# Designing a minibinder for retinol binding protein 1

Target, retinol binding protein 1: MPADFNGYWKMLSNYNFEEYLKALDVNVAVRKIANMLKPDKDIIQTGDHMIIKTLSTFKNYIMEFDIGKEFEEDLSGVDDRKCMTSVTWDGDKLLCVQKGEKEGRGWTQWIEGDEMHLVRSWSRV

Starting binder: SKALKLILKILNVMMGIDPEDEDFDGDIEIGFSFPRDEEGMEEVRRERRERDREARRLLREVIEAERAQ

Folding the sequences together gives this model.
């Protein structure tokens, strides 16, 4: 087990979130609510099996998978899209690839001391 | 509600759900901390309850304002 993600993780900070909100051209009221959302993560890791619960005010999202094994991910909350997703180790980081209609989608998650970091990627092609 | 749909879209992005919108061409980075003891965890729970209550109150106000138009 290259890294131990077990536990409850409180959301602290974000980068480029304000730029994302500007790109959406949201009004001040929506912007204020968006900055209060702060989803936490509750992770159960047993060997190569993981459950990642993302917990927020209005909805929760649960990923359950085996590391190294491709699975069908339900991208609920926007539409009933599904994609083929895999999560693998890149050293001590988790590398997620989401294969759908668009390329370059996924995330990377890793630990530095008492902090966990998540980067979500969009294709720039 | 327009506001609710937009808030859910924003929330989906934070949760790992790929938006169909291609206007944004950057990465979003989110940092988390691990509460070290039960006192820290109780503070997290308290802060979350207060923040959730206020977020729900603000959303209700926005929805009411939309319906008044």
């Amino acid at each position: 087990m290259p890294a131990d993600f077990n536990g409850y993780w409180k959301m602290l900070s974000n980068y480029n979130f304000e730029e994302y909100l500007k790109a959406l051209d949201v009004n001040v009221a929506v912007r204020k609510i968006a900055n209060m959302l702060k989803p936490d993560k509750d992770i159960i890791q047993t060997g190569d099996h993981m459950i990642i619960k993302t917990l927020s005010t209005f909805k929760n999202y649960i990923m359950e998978f085996d590391i190294g094994k491709e699975f069908e991910e339900d991208l609920s909350g926007v539409d009933d899209r599904k994609c083929m997703t895999s999560v693998t180790w890149d050293g001590d980081k988790l590398l997620c690839v989401q294969k759908g209609e668009k390329e370059g989608r996924g995330w990377t998650q890793w630990i530095e001391g008492d902090e966990m970091h998540l980067v979500r990627s969009w294709s720039r092609v | 509600s327009k506001a609710l749909k937009l808030i859910l879209k924003i929330l989906n992005v934070m949760m790992g759900i790929d938006p169909e919108d291609e206007d944004f061409d950057g990465d979003i980075e989110i940092g988390f901390s691990f509460p070290r003891d039960e006192e820290g965890m109780e503070e997290v729970r308290r802060e979350r309850r207060e923040r959730d209550r206020e977020a729900r109150r603000l959303l209700r106000e926005v929805i009411e304002a939309e319906r008044a138009q």

Every effect described here rests on a computed score for a predicted interface, so neither structures nor outcomes are measured.

## Trial 1

On the binder's first strand, E29 pairs backbones with target Y15 and rests against target V119. What does E29I do?

Result: It is predicted to be harmless. Isoleucine keeps both contacts and adds packing on Y15, to no clear benefit. Only improvements carry forward, so the starting binder remains the reference, the best design so far.

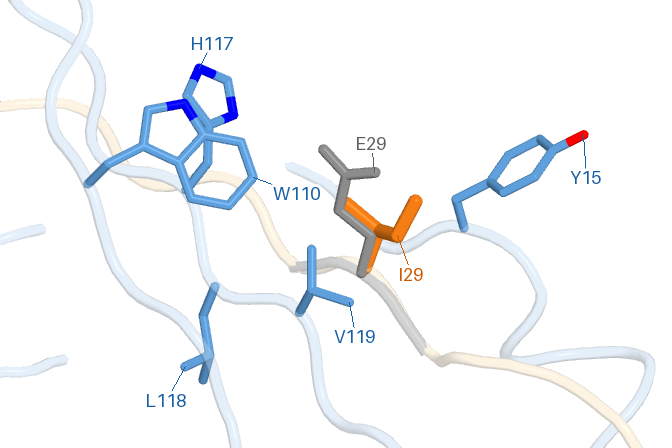
E29I near target Y15 and V119, with the old side chain gray, the new one orange and target residues blue. Only one of the repeated predictions is pictured each time, with dashes for its possible hydrogen bonds; the text counts only contacts that most of the models share.

## Trial 2

In the first helix, L8 grazes target F58 and K59, while I10 nestles against target F17, L21, L24 and A34. How do the smaller L8T and I10V fare?

Result: The score holds level. T8 still grazes K59, and V10 keeps only F17 and L21, which may be enough.

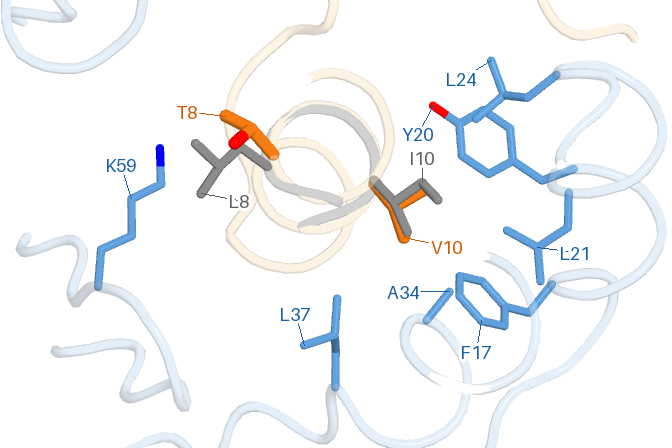
I10V and L8T with target F17, L21 and K59.

## Trial 3

First-helix L11 touches target L37, S56 and K59, loop residue D25 brushes target R124, and second-helix L58 meets target K32 and I33. What follows from L11K, D25E and L58M?

Result: The trio is predicted to diminish binding. M58 adds target M36, but E25 has no lasting partner and K11 only skims K59. A charge replacing well-packed leucine is the likeliest cause.

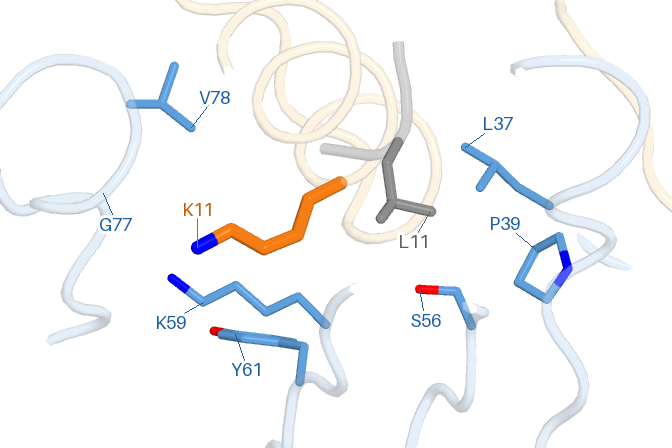
L11K near target L37, S56 and K59.

## Trial 4

A55, in the second helix, leans on target M36. What happens with A55P?

Result: This swap is predicted to boost binding and enters the reference. Proline keeps M36 and reaches target F58. Although it often strains helices, the added nonpolar contact probably outweighs that here.

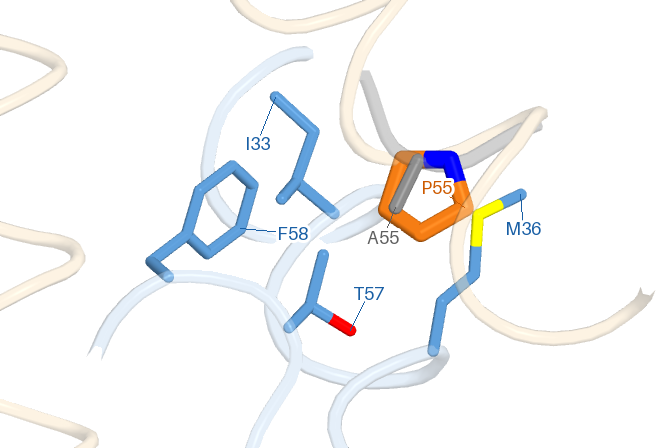
A55P between target M36 and F58.

## Trial 5

Loop residue D27 hydrogen-bonds to target N16 and S121. Strand residue F32 lies against target W9, K10, M11, K41 and M116, and nearby F34 against target G7 and W9. What do D27E, F32R and F34P bring?

Result: The variant is inferior by the score. E27 shifts to target Y15, R32 forms a salt bridge with target D114, and P34 just brushes target Y8. Losing both rings and their backbone pairing plausibly loosens the strand.

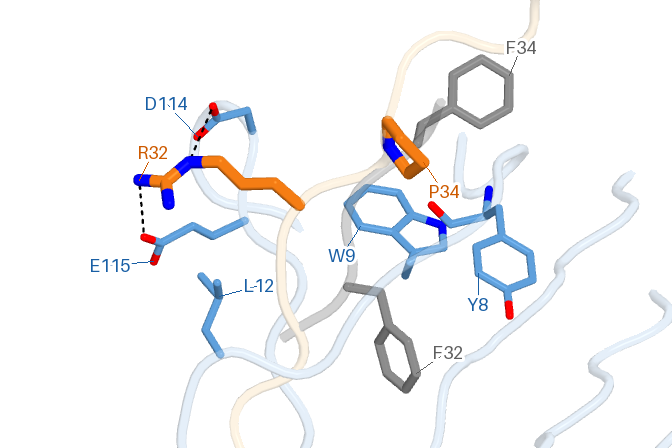
F32R and F34P near target Y8, W9 and D114, with the old binder overlaid on the new pose.

## Trial 6

First-helix A3 hardly reaches target V30. Loop residue E22 hydrogen-bonds to target Y20 and, through its backbone, target R105. How do A3K and E22R compare?

Result: They are predicted to be very harmful. K3 finds no stable partner, and R22 exchanges both bonds for one to the backbone of target A23. Reversing the charge near R105 may be responsible.

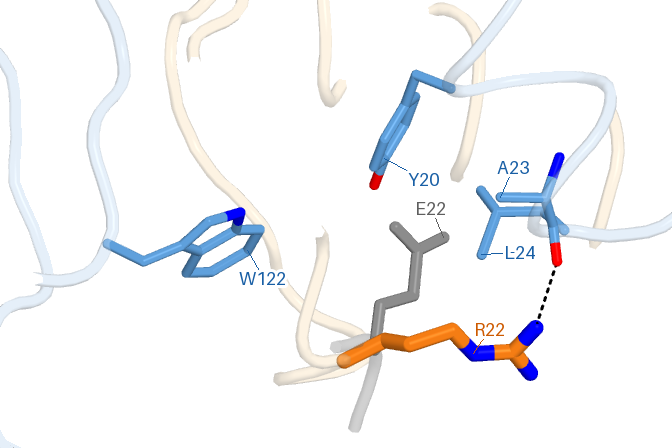
E22R beside target Y20, A23 and L24.

## Trial 7

First-helix K9 skims target Y20, loop residue F24 sits among target E19, Y20, A23 and W122, and second-helix D52 hydrogen-bonds to target T57. What about K9R, F24L and D52N?

Result: Predicted binding diminishes sharply. R9 reaches target V78, N52 keeps its bond, and L24 loses E19. The ring may suit its aromatic neighbors better, though these modest changes do not fully explain the drop.

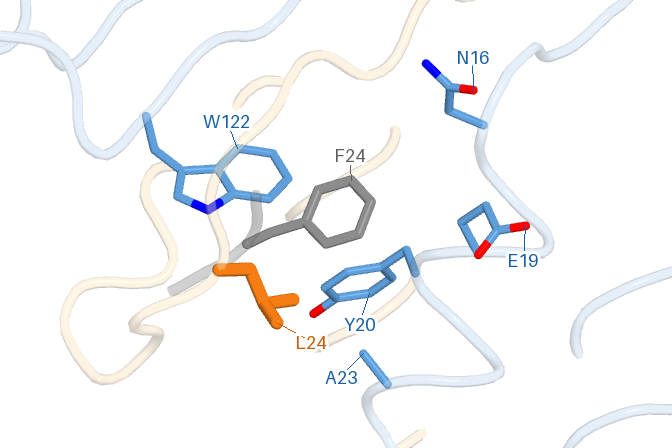
F24L among target E19, Y20, A23 and W122.

## Trial 8

First-helix M14 fits against target M11, F17, L37 and P39. In the loop, F24 adjoins target Y20 and W122, and D27 bonds to target N16 and S121. Where do M14Y, F24D and D27S lead?

Result: To a design far inferior by the score. Y14 gains a hydrogen bond to target N14 but loses L37, S27 merely rests on S121, and D24 largely disengages. Lost nonpolar packing is a likely contributor.

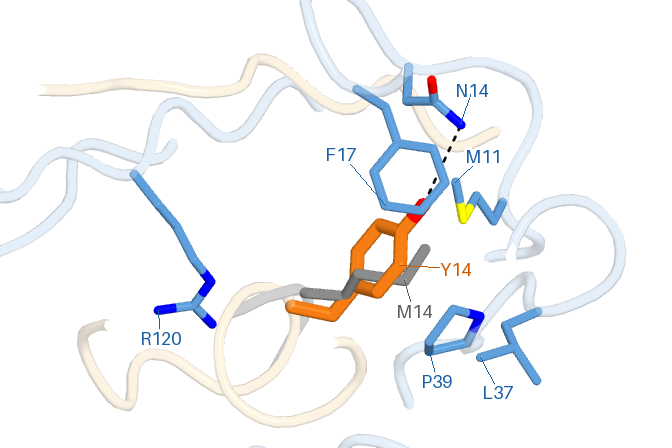
M14Y with target M11, N14, F17 and P39.

## Trial 9

Just past the first helix, the backbone of G16 bonds to target Q98, while F24 contacts target E19, Y20, A23 and W122. What is the effect of G16D with F24L?

Result: The pair is predicted to be strongly harmful, even though D16 forms a salt bridge with target K41. L24 retains only Y20 and W122. Every variant lacking F24 scores poorly, which suggests the ring matters, but none isolates it.

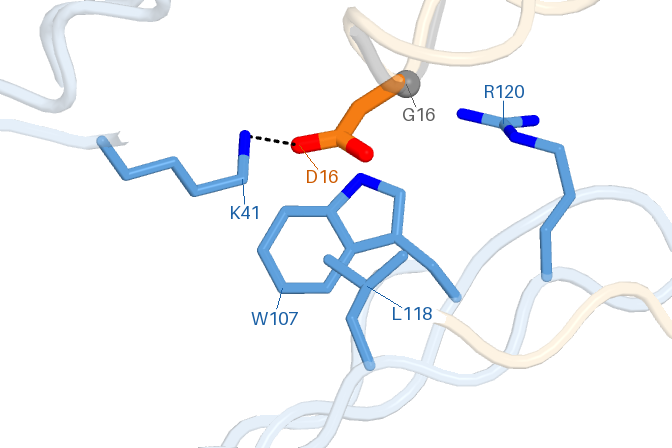
G16D near target K41, W107 and R120.

## Trial 10

First-helix M15 touches target T54, K59 and N60, and strand residue G31 pairs with target L12 and S13. What comes of M15A and G31A?

Result: Superior by the score, this design becomes the reference. A31 preserves the pairing, A15 meets T54 and target Y61, and binder L11 and N12 also engage Y61. The smaller residue may let the helix settle, and alanine generally suits strands better than glycine, so either swap could contribute.

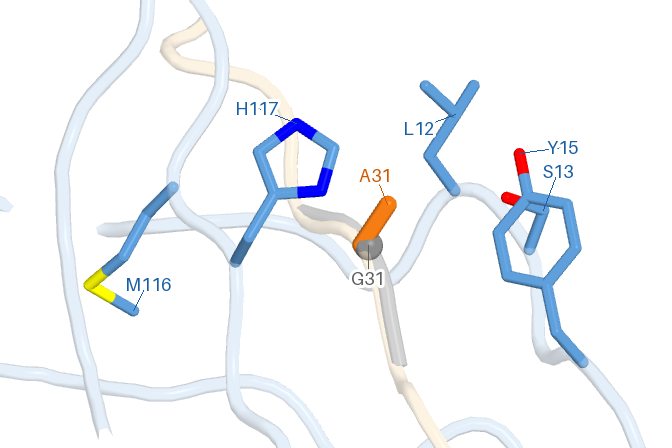
G31A alongside target L12 and S13.

## Trial 11

Loop residue D18 forms a salt bridge with target R105, strand residue S33 pairs with target K10, and D52 bonds to target T57. How do D18P, S33I and D52N fare?

Result: Together they are predicted to be harmless. P18 loses the bridge but nestles against target E73, L75, C83 and Q98, perhaps compensating. I33 adds packing on target K10, L12 and D114, and N52 keeps its bond.

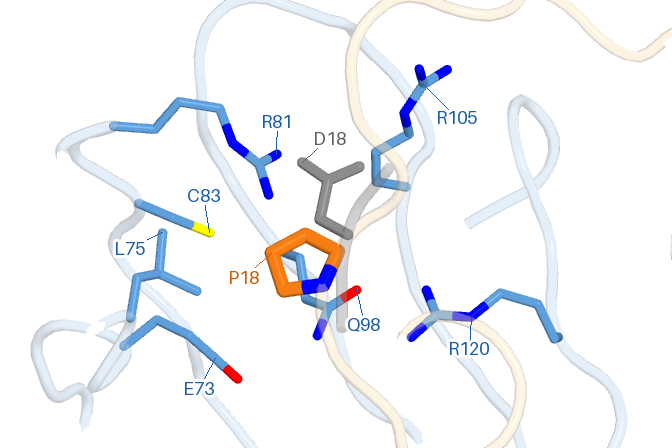
D18P among target L75, C83, Q98 and R105.

## Trial 12

E22 in the loop hydrogen-bonds to target Y20, as D52 in the second helix does to target T57. What if both become tyrosine, E22Y and D52Y?

Result: This is predicted to diminish binding greatly. Y22 touches target L24 and W122, and Y52 target S56 and T57, but both original bonds vanish. Bulky rings seem poor substitutes for these polar links.

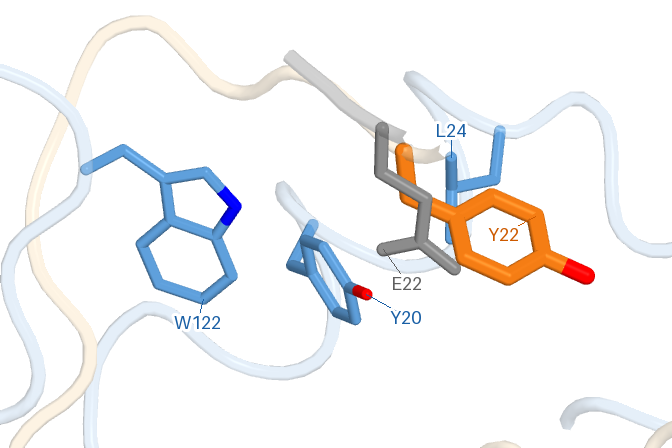
E22Y near target Y20, L24 and W122.

## Trial 13

Again, D18 engages target R81 and R105, and S33 pairs with target K10. What do D18Q and S33Y do?

Result: The design is markedly inferior by the score. Q18 turns toward target G106, R120 and S121, while Y33 stays paired and adds packing. Since P18 also lacks the salt bridge, charge alone seems an insufficient explanation. Losing the R81 backbone bond, which proline keeps, may matter.

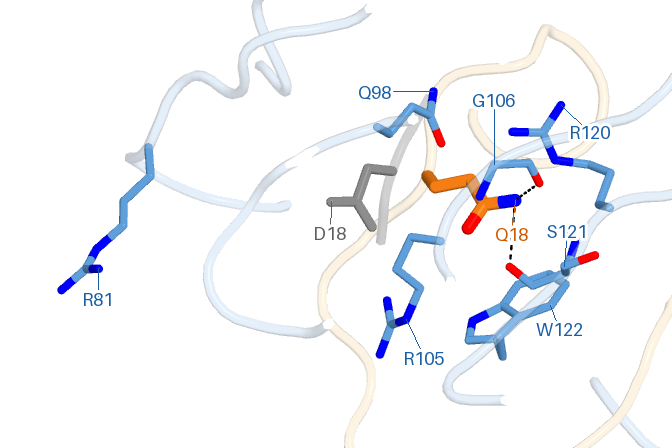
D18Q with target R81, R105, G106 and S121.

## Trial 14

R36, in a loop after the first strand, forms a salt bridge with target D114. What does R36V change?

Result: The score scarcely moves. Valine rests on target Y8 and K10 instead, so the bridge appears replaceable.

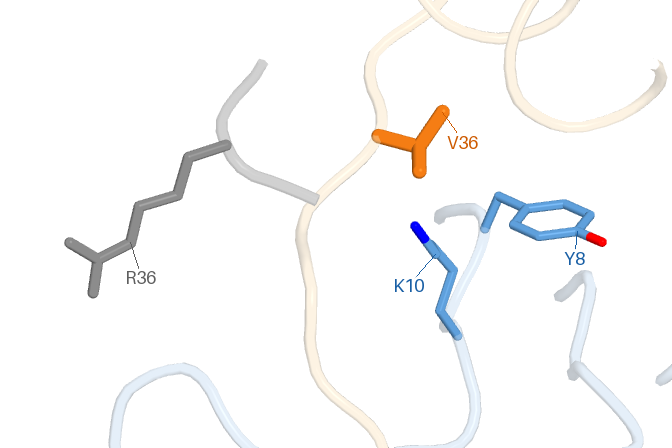
R36V near target Y8 and K10, with the old binder overlaid on the new pose.

## Trial 15

On the strand, E29 contacts target Y15, H117 and V119, and I30 touches target M11. Second-helix P55 meets target M36, T57 and F58. How do E29R, I30L and P55I compare?

Result: They are predicted to be helpful, and all three join the reference. R29 extends to target W110, L30 trades M11 for packing on target N14 and L118, and I55 adds target L37. Broader coverage and a proline-free helix may both help, though no swap is isolated.

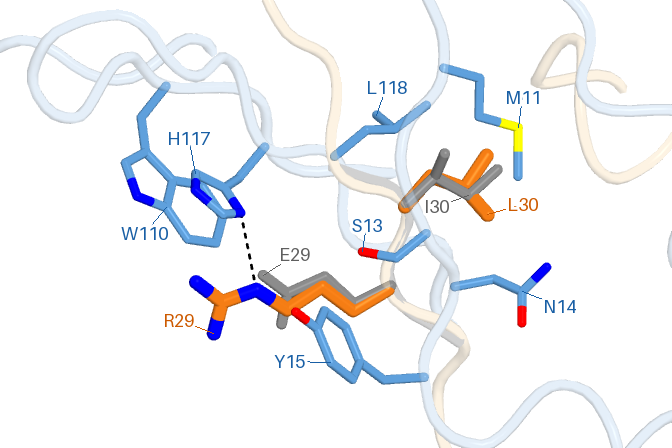
E29R and I30L with target N14, Y15, W110 and L118.

## Trial 16

Loop residue D27 bonds to target N16 and S121 and now forms a salt bridge with target R124. What does D27N do?

Result: Predicted binding is essentially unchanged. Asparagine keeps the hydrogen bonds without the bridge, suggesting that the charge is dispensable.

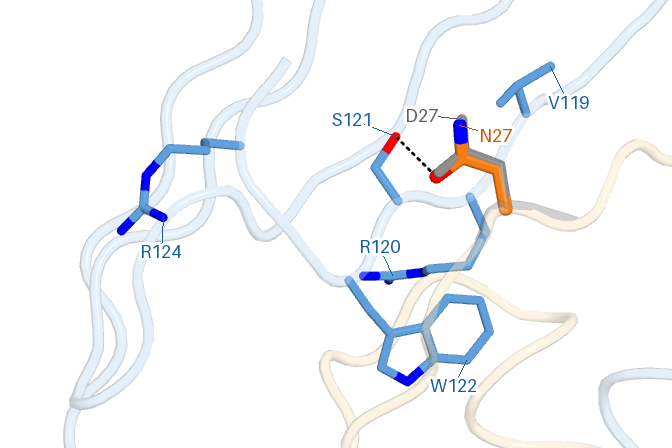
D27N beside target S121 and R124.

## Trial 17

Loop residue E22 bonds to target Y20. On the strand, I28 touches target F17, Y20 and W122, and S33 touches target L12. What follows from E22D, I28L and S33G?

Result: The set is predicted to be harmless. L28 loses Y20 and G33 loses L12, but both maintain backbone pairing. D22 preserves the Y20 bond, unlike arginine or tyrosine, which may explain the tolerance.

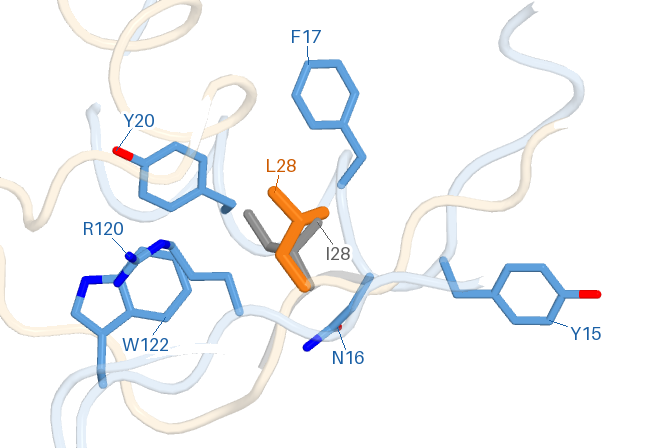
I28L among target F17, Y20 and W122.

## Trial 18

First-helix L11 now contacts target L37, P39, S56, F58 and Y61, and second-helix L59 touches target F58. How do the larger L11F and L59F fare?

Result: They are predicted to diminish binding. F59 adds target I33, but F11 leaves L37 and F58, and binder N12 loses its side-chain bond to Y61. The ring at 11 may fit less well than leucine.

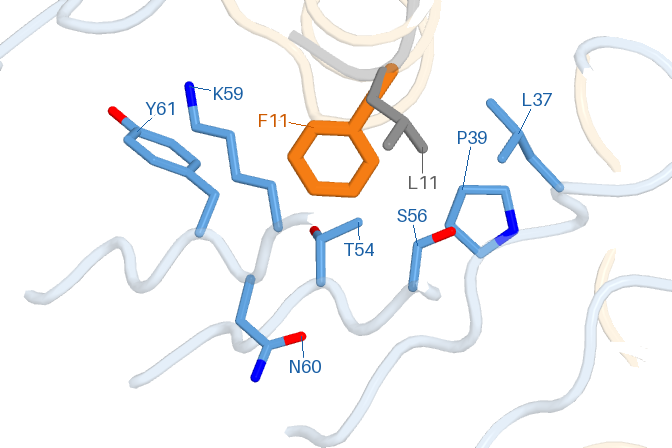
L11F near target L37, P39 and Y61.

## Trial 19

Second-helix R56 rests on target T57 and hydrogen-bonds to its backbone. What happens with R56I?

Result: The two designs score about alike. Isoleucine keeps the packing without the bond, which therefore seems to contribute little.

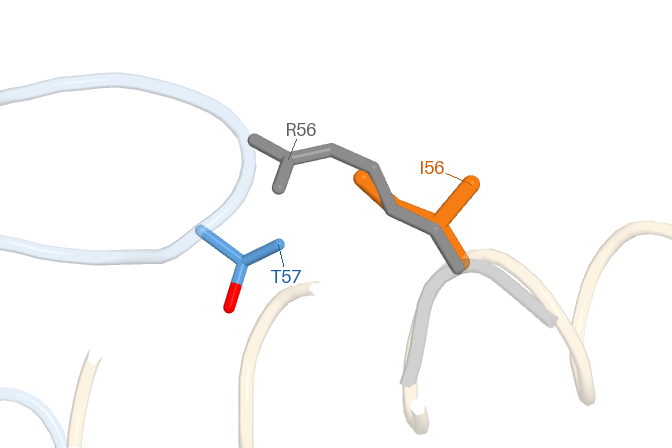
R56I next to target T57.

## What this target wants

The best design comes from trial 15. It carries M15A, E29R, I30L, G31A and A55I, and is far superior to the start by the score.

Final binder: SKALKLILKILNVMAGIDPEDEDFDGDIRLAFSFPRDEEGMEEVRRERRERDREIRRLLREVIEAERAQ

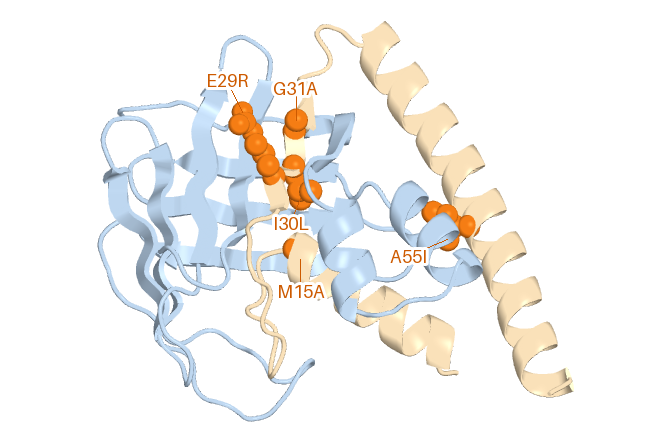
The final complex, with the target pale blue, the binder pale orange and changed side chains as orange spheres.

Most swaps come in groups, so these preferences are largely inferred. In the binder's first helix, the predictions favor nonpolar residues at 10 and 14 against target F17, leucine at 11, and a small residue at 15 beside target Y61. In the loop, they favor glycine at 16, aspartate or proline at 18, an acid at 22 bonding to target Y20, and phenylalanine at 24 against target Y20 and W122.

Along binder positions 28 to 34, they favor continuous backbone pairing, with arginine, leucine and alanine at 29 to 31 and rings at 32 and 34 near target W9. The clearest single gain is at 55, where a nonpolar side chain spans target M36 and F58.

The predictions argue against charge or extra bulk at binder 11, arginine or tyrosine at 22, and removing the rings at 24, 32 and 34. The salt bridges at 27 and 36 appear optional, and new ones do not rescue designs that give up packing.